# Side-chain substitutions in a minibinder against a Campylobacter DnaJ domain-containing protein

The target is a DnaJ domain-containing protein from Campylobacter.

Target sequence: KLRYEQIYDFNQKNKQENHQKQENKEFKITLEQAYEILQCQINDDFETIKKNYRKLAKEYHYDSLNSKEIPPKLLKIAQEMMRKINLAYEIIKQARGI

Starting binder sequence: SIEALKARYRRDIPFLYKLLLMYARSKGASRKFLSELKRAIDGGASVDRIFEMVEEGFKDASPETKDTLQIFKDALKRLVRLAQ

Predicted structure:
């Protein structure tokens, strides 16, 4: 189920569970890019990083039950940005041992 | 009902503006430009005024970026009319 690489080496592994071998669609972000995506500095404390993550996730949150006039291309952009934000947060957590 | 539909459209408008700001950031817009754009949005500027700013700031952008920005503009104009 994991297929990210955090700062990325590549995923060789297998010790871990990543269950869905859907790995072939990799979406790689470096640690520096993860901080940029979350609008954080590398030396920010983790509480600041978590606040920024939550703010960004809320801004991209989208209740599809309420929005029938949004063009599909824009929904895809929102989904991709949300996916980048989640991955960036996971990468930073892994780099800090959390 | 018609009022429930209008409430949905009114909720979608701020979402699309937030997405526009993040899209523009991902395409290299400066922090200063994004702050000016957000202030205009929060101050209630019309879609046409907002997109005058966007089109000038992205006048040298790729055709793909400009096409996407036009999709934002058209969607926002439609939502504003539907919400009235």

All structures and binding effects described here come from computation rather than measurement.

## Step 1: Proline in place of Leu19, valine in place of Leu79

The binder's Leu19, in helix 1, lies against the target's Tyr60, Leu74, Ile77 and Ala78, while Leu79, in helix 4, touches target Glu69. Predicted binding is greatly reduced, so the starting design remains the baseline, the best design so far. The variant cannot be placed reliably. Proline probably disrupts helix 1, although valine may contribute.

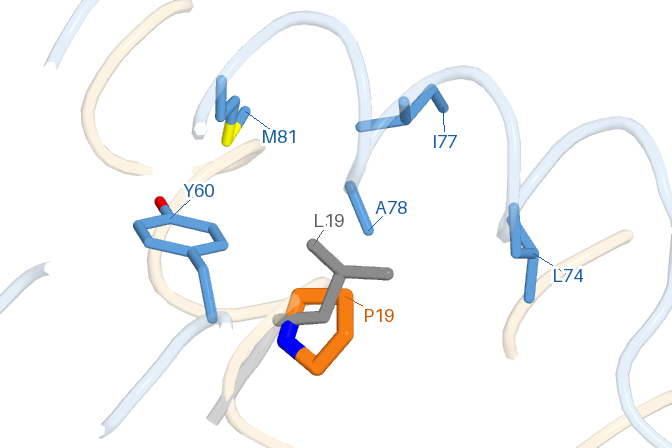
Proline in place of Leu19, overlaid on the earlier pose near target Tyr60, Leu74 and Ile77, with the old side chain gray, the new one orange and target residues blue. These views use one predicted model apiece and draw its polar contacts as dashes; the text counts only contacts that most of the models share.

## Step 2: Tyrosine in place of Phe72

Phe72, in the binder's helix 4, rests against target Leu74. Adding a hydroxyl is predicted to be harmful, and the baseline stands. Tyrosine still meets Leu74, but binder Leu19 loses target Ile77, and binder Thr68 loses its packing with target Lys73. The polar group may unsettle a snug hydrophobic patch.

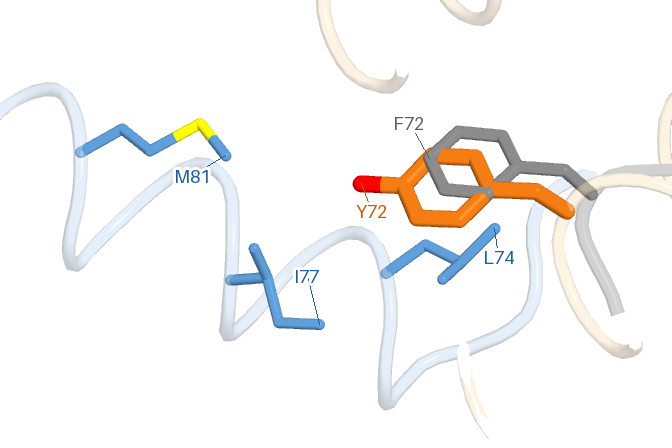
Tyrosine in place of Phe72, with target Leu74, Ile77 and Met81.

## Step 3: Phenylalanine in place of Asp12, lysine in place of Leu16

Both original residues contact target Ile70 from helix 1. Computed binding goes down sharply, and the pair is discarded. Phenylalanine touches target Asn66 instead, while lysine keeps Ile70 and forms a salt bridge with target Asp63. That bridge may not repay the cost of a charge beside a hydrophobic residue, but neither substitution is isolated.

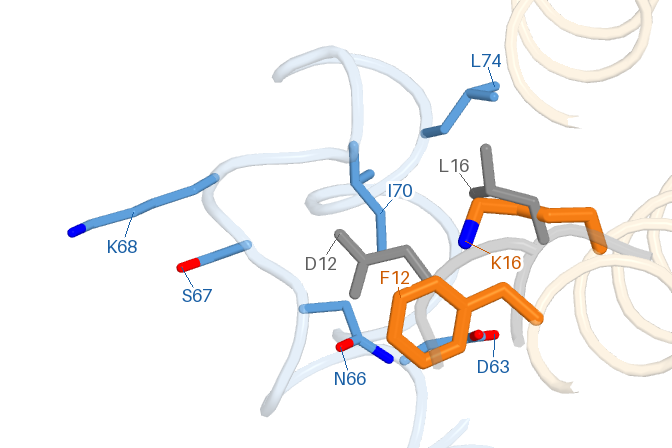
Phenylalanine in place of Asp12 and lysine in place of Leu16, with target Asp63, Asn66 and Ile70.

## Step 4: Phenylalanine in place of Leu16, isoleucine in place of Phe72

In the baseline, Leu16 meets target Ile70 and Phe72 meets target Leu74. The pair is predicted to be very harmful and is dropped. Both contacts survive and Phe16 also reaches Leu74, yet others vanish, including that of binder Leu19 with target Tyr60. Shape apparently matters here as well as hydrophobicity.

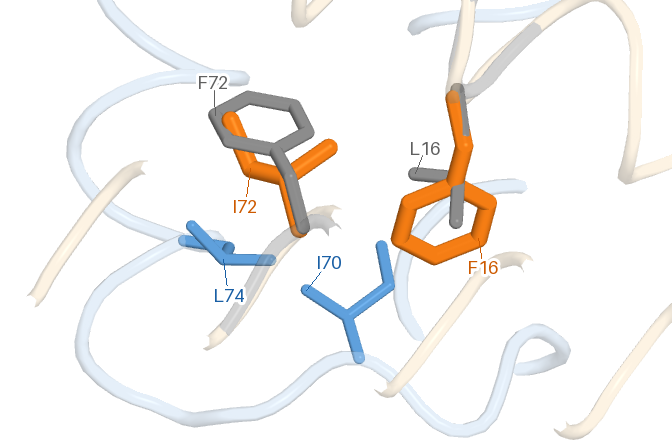
Phenylalanine in place of Leu16 and isoleucine in place of Phe72, with target Ile70 and Leu74.

## Step 5: Tyrosine in place of Arg8, histidine in place of Arg11

Early in helix 1, Arg8 touches target Asn66, and Arg11 has no lasting partner on the target. Predicted binding is essentially unchanged, so the baseline is retained. Tyrosine takes over the Asn66 contact and histidine stays unengaged, suggesting that neither charge is essential.

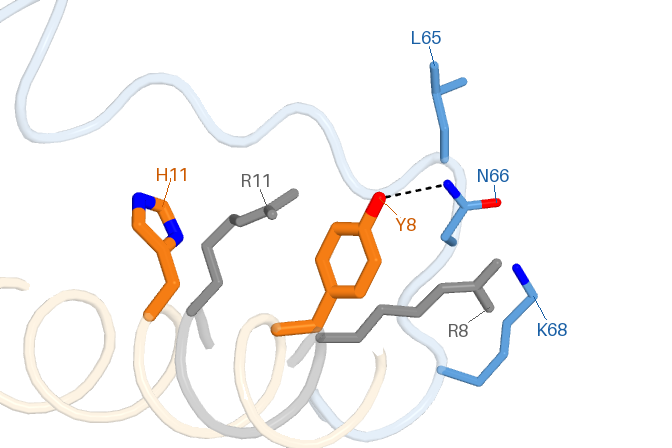
Tyrosine in place of Arg8 and histidine in place of Arg11, near target Leu65, Asn66 and Lys68.

## Step 6: Tyrosine in place of Arg78

From helix 4, the binder's Arg78 makes a salt bridge with target Glu69 and a hydrogen bond to its backbone. The substitution is predicted to be harmless but brings no gain, and arginine stays. Tyrosine simply leans against Glu69. The polar bonds may be worth little because water competes for them.

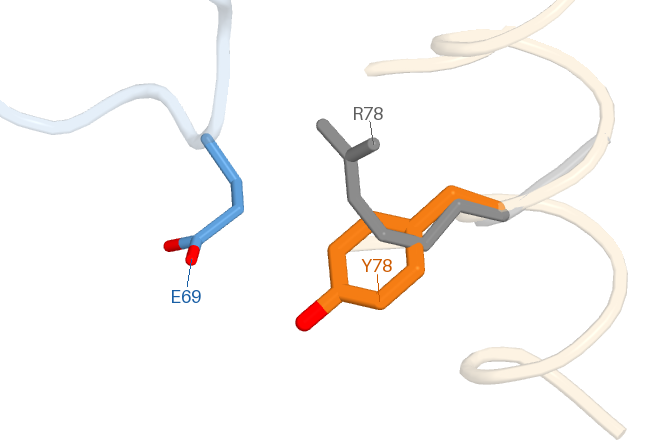
Tyrosine in place of Arg78, with target Glu69.

## Step 7: Lysine in place of Phe72

This substitution puts a charge where the binder's aromatic ring meets target Leu74. Computed binding goes down steeply, and phenylalanine is kept. No dependable binding arrangement emerges. As with tyrosine, the likely problem is polarity in a hydrophobic site.

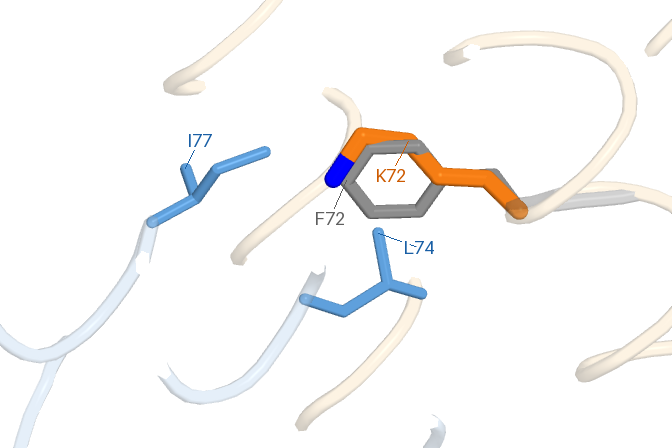
Lysine in place of Phe72, overlaid on the earlier pose near target Leu74 and Ile77.

## Step 8: Isoleucine in place of Met22, proline in place of Leu82

Met22, in helix 1, contacts the target's Tyr60 and Met81, while Leu82, near the end of helix 4, touches target Glu69. Predicted binding is reduced, and neither substitution is kept. Isoleucine retains both partners, whereas proline loses Glu69. Either a poorer fit of the branched side chain or a frayed helix could be responsible.

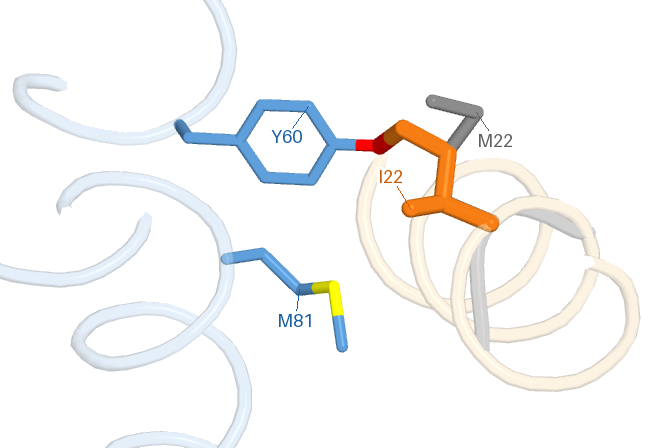
Isoleucine in place of Met22, with target Tyr60 and Met81.

## Step 9: Valine in place of Arg25, tyrosine in place of Thr68

The binder's Arg25, in helix 1, only grazes target Glu36, and its Thr68, in helix 4, touches and hydrogen-bonds to target Lys73. Together the substitutions are predicted to be helpful, and they enter the baseline.

Valine settles against target Gln33 and Glu36, with its backbone hydrogen-bonding to Gln33. Tyrosine lies along target Lys73 and Ile77. Binder Arg31 and Leu34 also reach target Glu32 and Glu36, respectively. The interface seems to broaden, though the credit cannot be divided at this step.

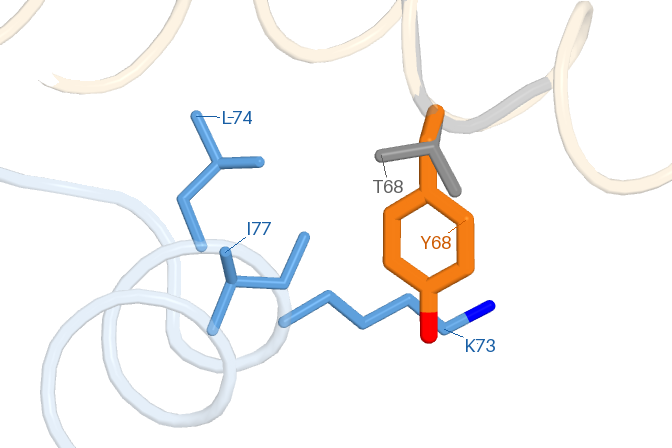
Tyrosine in place of Thr68, with target Lys73, Leu74 and Ile77.

## Step 10: Tryptophan in place of Phe15

In the new baseline, Phe15 of helix 1 sits among the target's Glu59, Tyr60, Leu65 and Lys68. Computed binding goes up, and tryptophan is carried forward.

The larger ring keeps Tyr60, Leu65 and Lys68 and adds target Ile70 and Ala78. It hydrogen-bonds to the Glu59 backbone, while its own backbone bonds to Tyr60. Fuller occupation of this pocket probably outweighs the contacts lost by binder Asp12 and Met22.

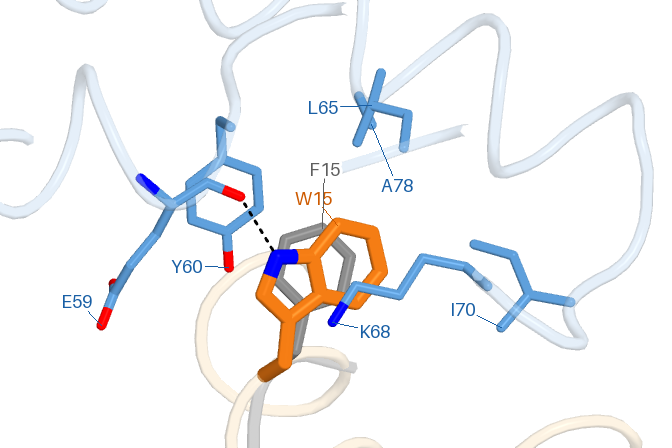
Tryptophan in place of Phe15, with target Glu59, Tyr60, Leu65, Lys68, Ile70 and Ala78.

## Step 11: Glutamine in place of Ser26, aspartate in place of Leu34

Ser26, in helix 1, touches target Lys84, and Leu34, in helix 2, touches target Glu36. Predicted binding is much reduced, and the baseline holds. Glutamine only brushes target Met81 and Lys84, and aspartate disengages. Repulsion from Glu36 is plausible, as is crowding by the longer glutamine.

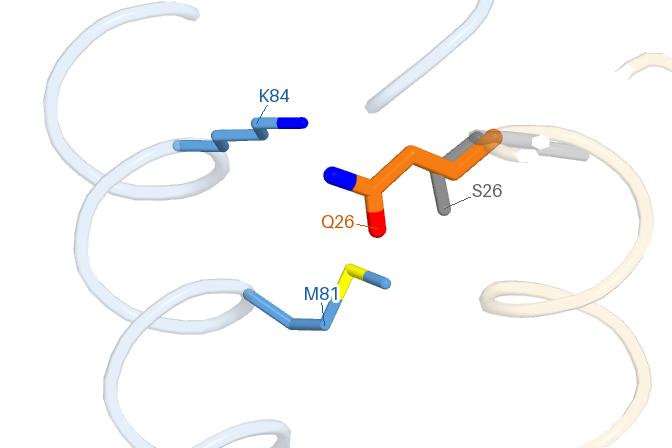
Glutamine in place of Ser26, with target Met81 and Lys84.

## Step 12: Arginine in place of Val25

This substitution restores the starting residue where valine now meets the target's Gln33, Glu36 and Ile37. It is predicted to be strongly harmful, so valine remains. Arginine contacts target Gln39 instead, the binder shifts, and its Trp15 loses target Tyr60. A compact side chain appears to let this end of helix 1 seat closely, which supports a role for valine in step 9.

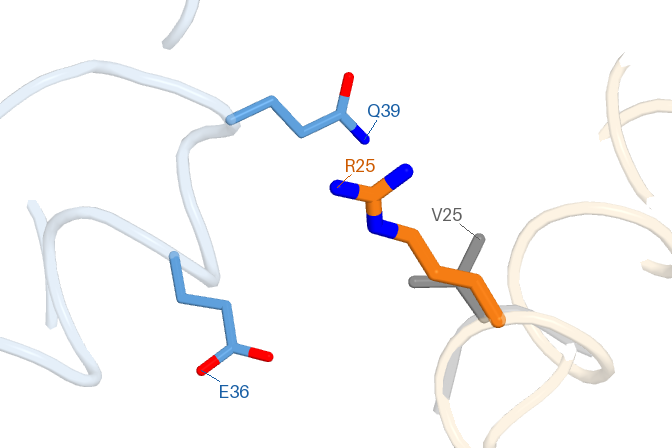
Arginine in place of Val25, with target Glu36 and Gln39.

## Step 13: Glutamate in place of Lys18, valine in place of Tyr68

Lys18, in helix 1, touches the target's Gln39, Leu56 and Tyr60 and forms a salt bridge with Glu59, but lies near the like-charged target Lys55. Binder Tyr68 contacts target Lys73 and Ile77. Predicted binding is improved, and both substitutions join the baseline.

Glutamate pairs with Lys55 and hydrogen-bonds to Gln39 and Tyr60, although it now faces a like charge in Glu59. Valine keeps both of tyrosine's partners. The new polar network may explain the gain despite lost backbone hydrogen bonds involving binder Trp15 and Leu19, but neither substitution is tested alone.

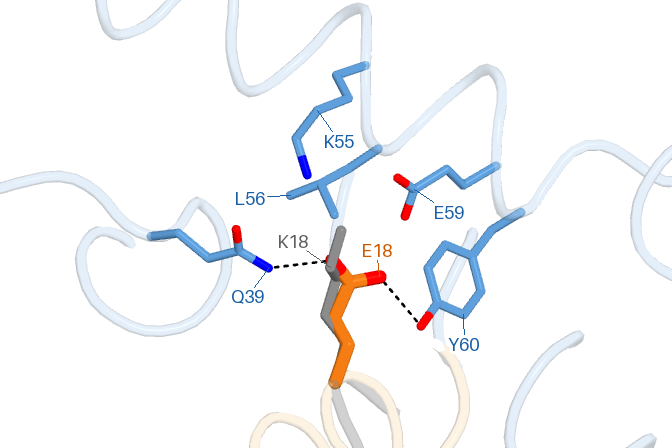
Glutamate in place of Lys18, with target Gln39, Lys55, Glu59 and Tyr60.

## Step 14: Glutamate in place of Ile71

The binder's Ile71, in helix 4, lies against the target's Pro71, Lys73 and Leu74. Computed binding stays about level, and isoleucine is retained. Glutamate loses Pro71 but keeps the other two, so the site is probably exposed enough to tolerate a charge.

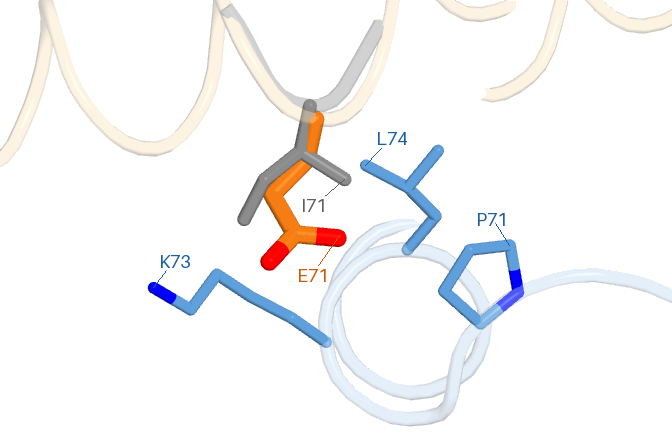
Glutamate in place of Ile71, with target Pro71, Lys73 and Leu74.

## Step 15: Lysine in place of Leu19

Binder Leu19 is now surrounded by the target's Tyr60, Ile77, Ala78 and Met81. The substitution is predicted to be severely harmful and is not adopted. The variant has no trustworthy placement, probably because it would bury a charge in the hydrophobic centre of the interface.

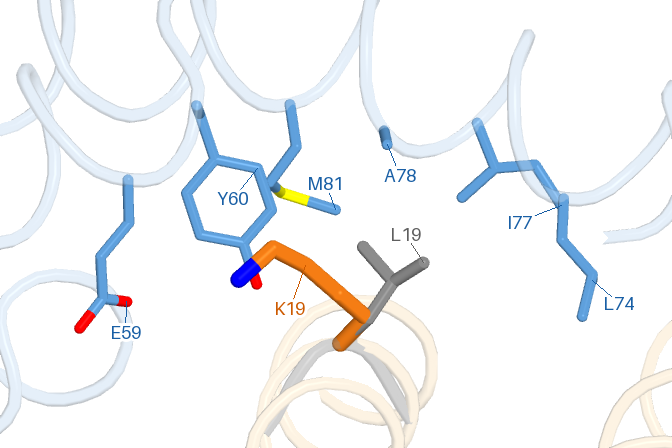
Lysine in place of Leu19, overlaid on the earlier pose near target Tyr60, Ile77, Ala78 and Met81.

## Step 16: Lysine in place of Arg31

Arg31, in helix 2, forms salt bridges with the target's Glu32 and Glu36. Predicted binding is practically unchanged, and arginine stays. Lysine only skims these residues and target Gln41, so a nearby positive charge may suffice.

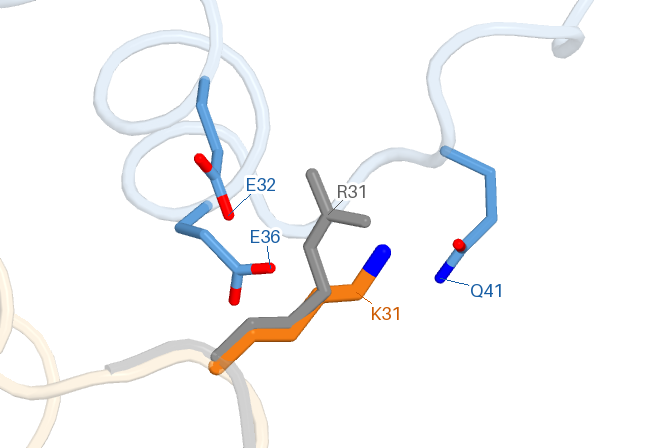
Lysine in place of Arg31, with target Glu32, Glu36 and Gln41.

## The resulting design

The best design is the baseline from step 13, carrying Trp15, Glu18, Val25 and Val68. Its predicted binding is greatly improved over the start, and its interface is modelled with confidence.

Final binder sequence: SIEALKARYRRDIPWLYELLLMYAVSKGASRKFLSELKRAIDGGASVDRIFEMVEEGFKDASPETKDVLQIFKDALKRLVRLAQ

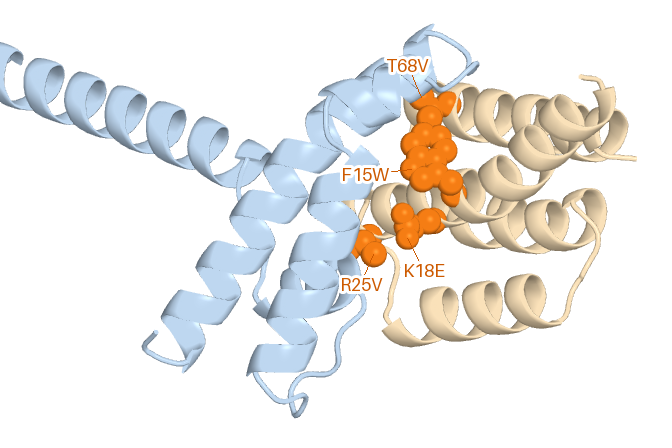
The final complex, with the target pale blue, the binder pale orange and side chains that differ from the start as orange spheres.

## What the predictions favor

The predictions favor a hydrophobic core against the target's Tyr60, Leu74, Ile77, Ala78 and Met81. The binder supplies it with tryptophan at 15, leucine at 19 and phenylalanine at 72, supported by Met22. Around this core, they favor compact valine at 25 against target Gln33, Glu36 and Ile37. Glutamate at 18, facing target Lys55, is favored together with valine at 68. Binder positions 8, 11, 31, 71 and 78 tolerate the alternatives tried.

The main things to avoid in the binder are lysine at 19 or 72, tyrosine at 72 and arginine at 25. Helical prolines, replacements for Leu16, and glutamine at 26 with aspartate at 34 are also disfavored, though only on evidence from paired substitutions.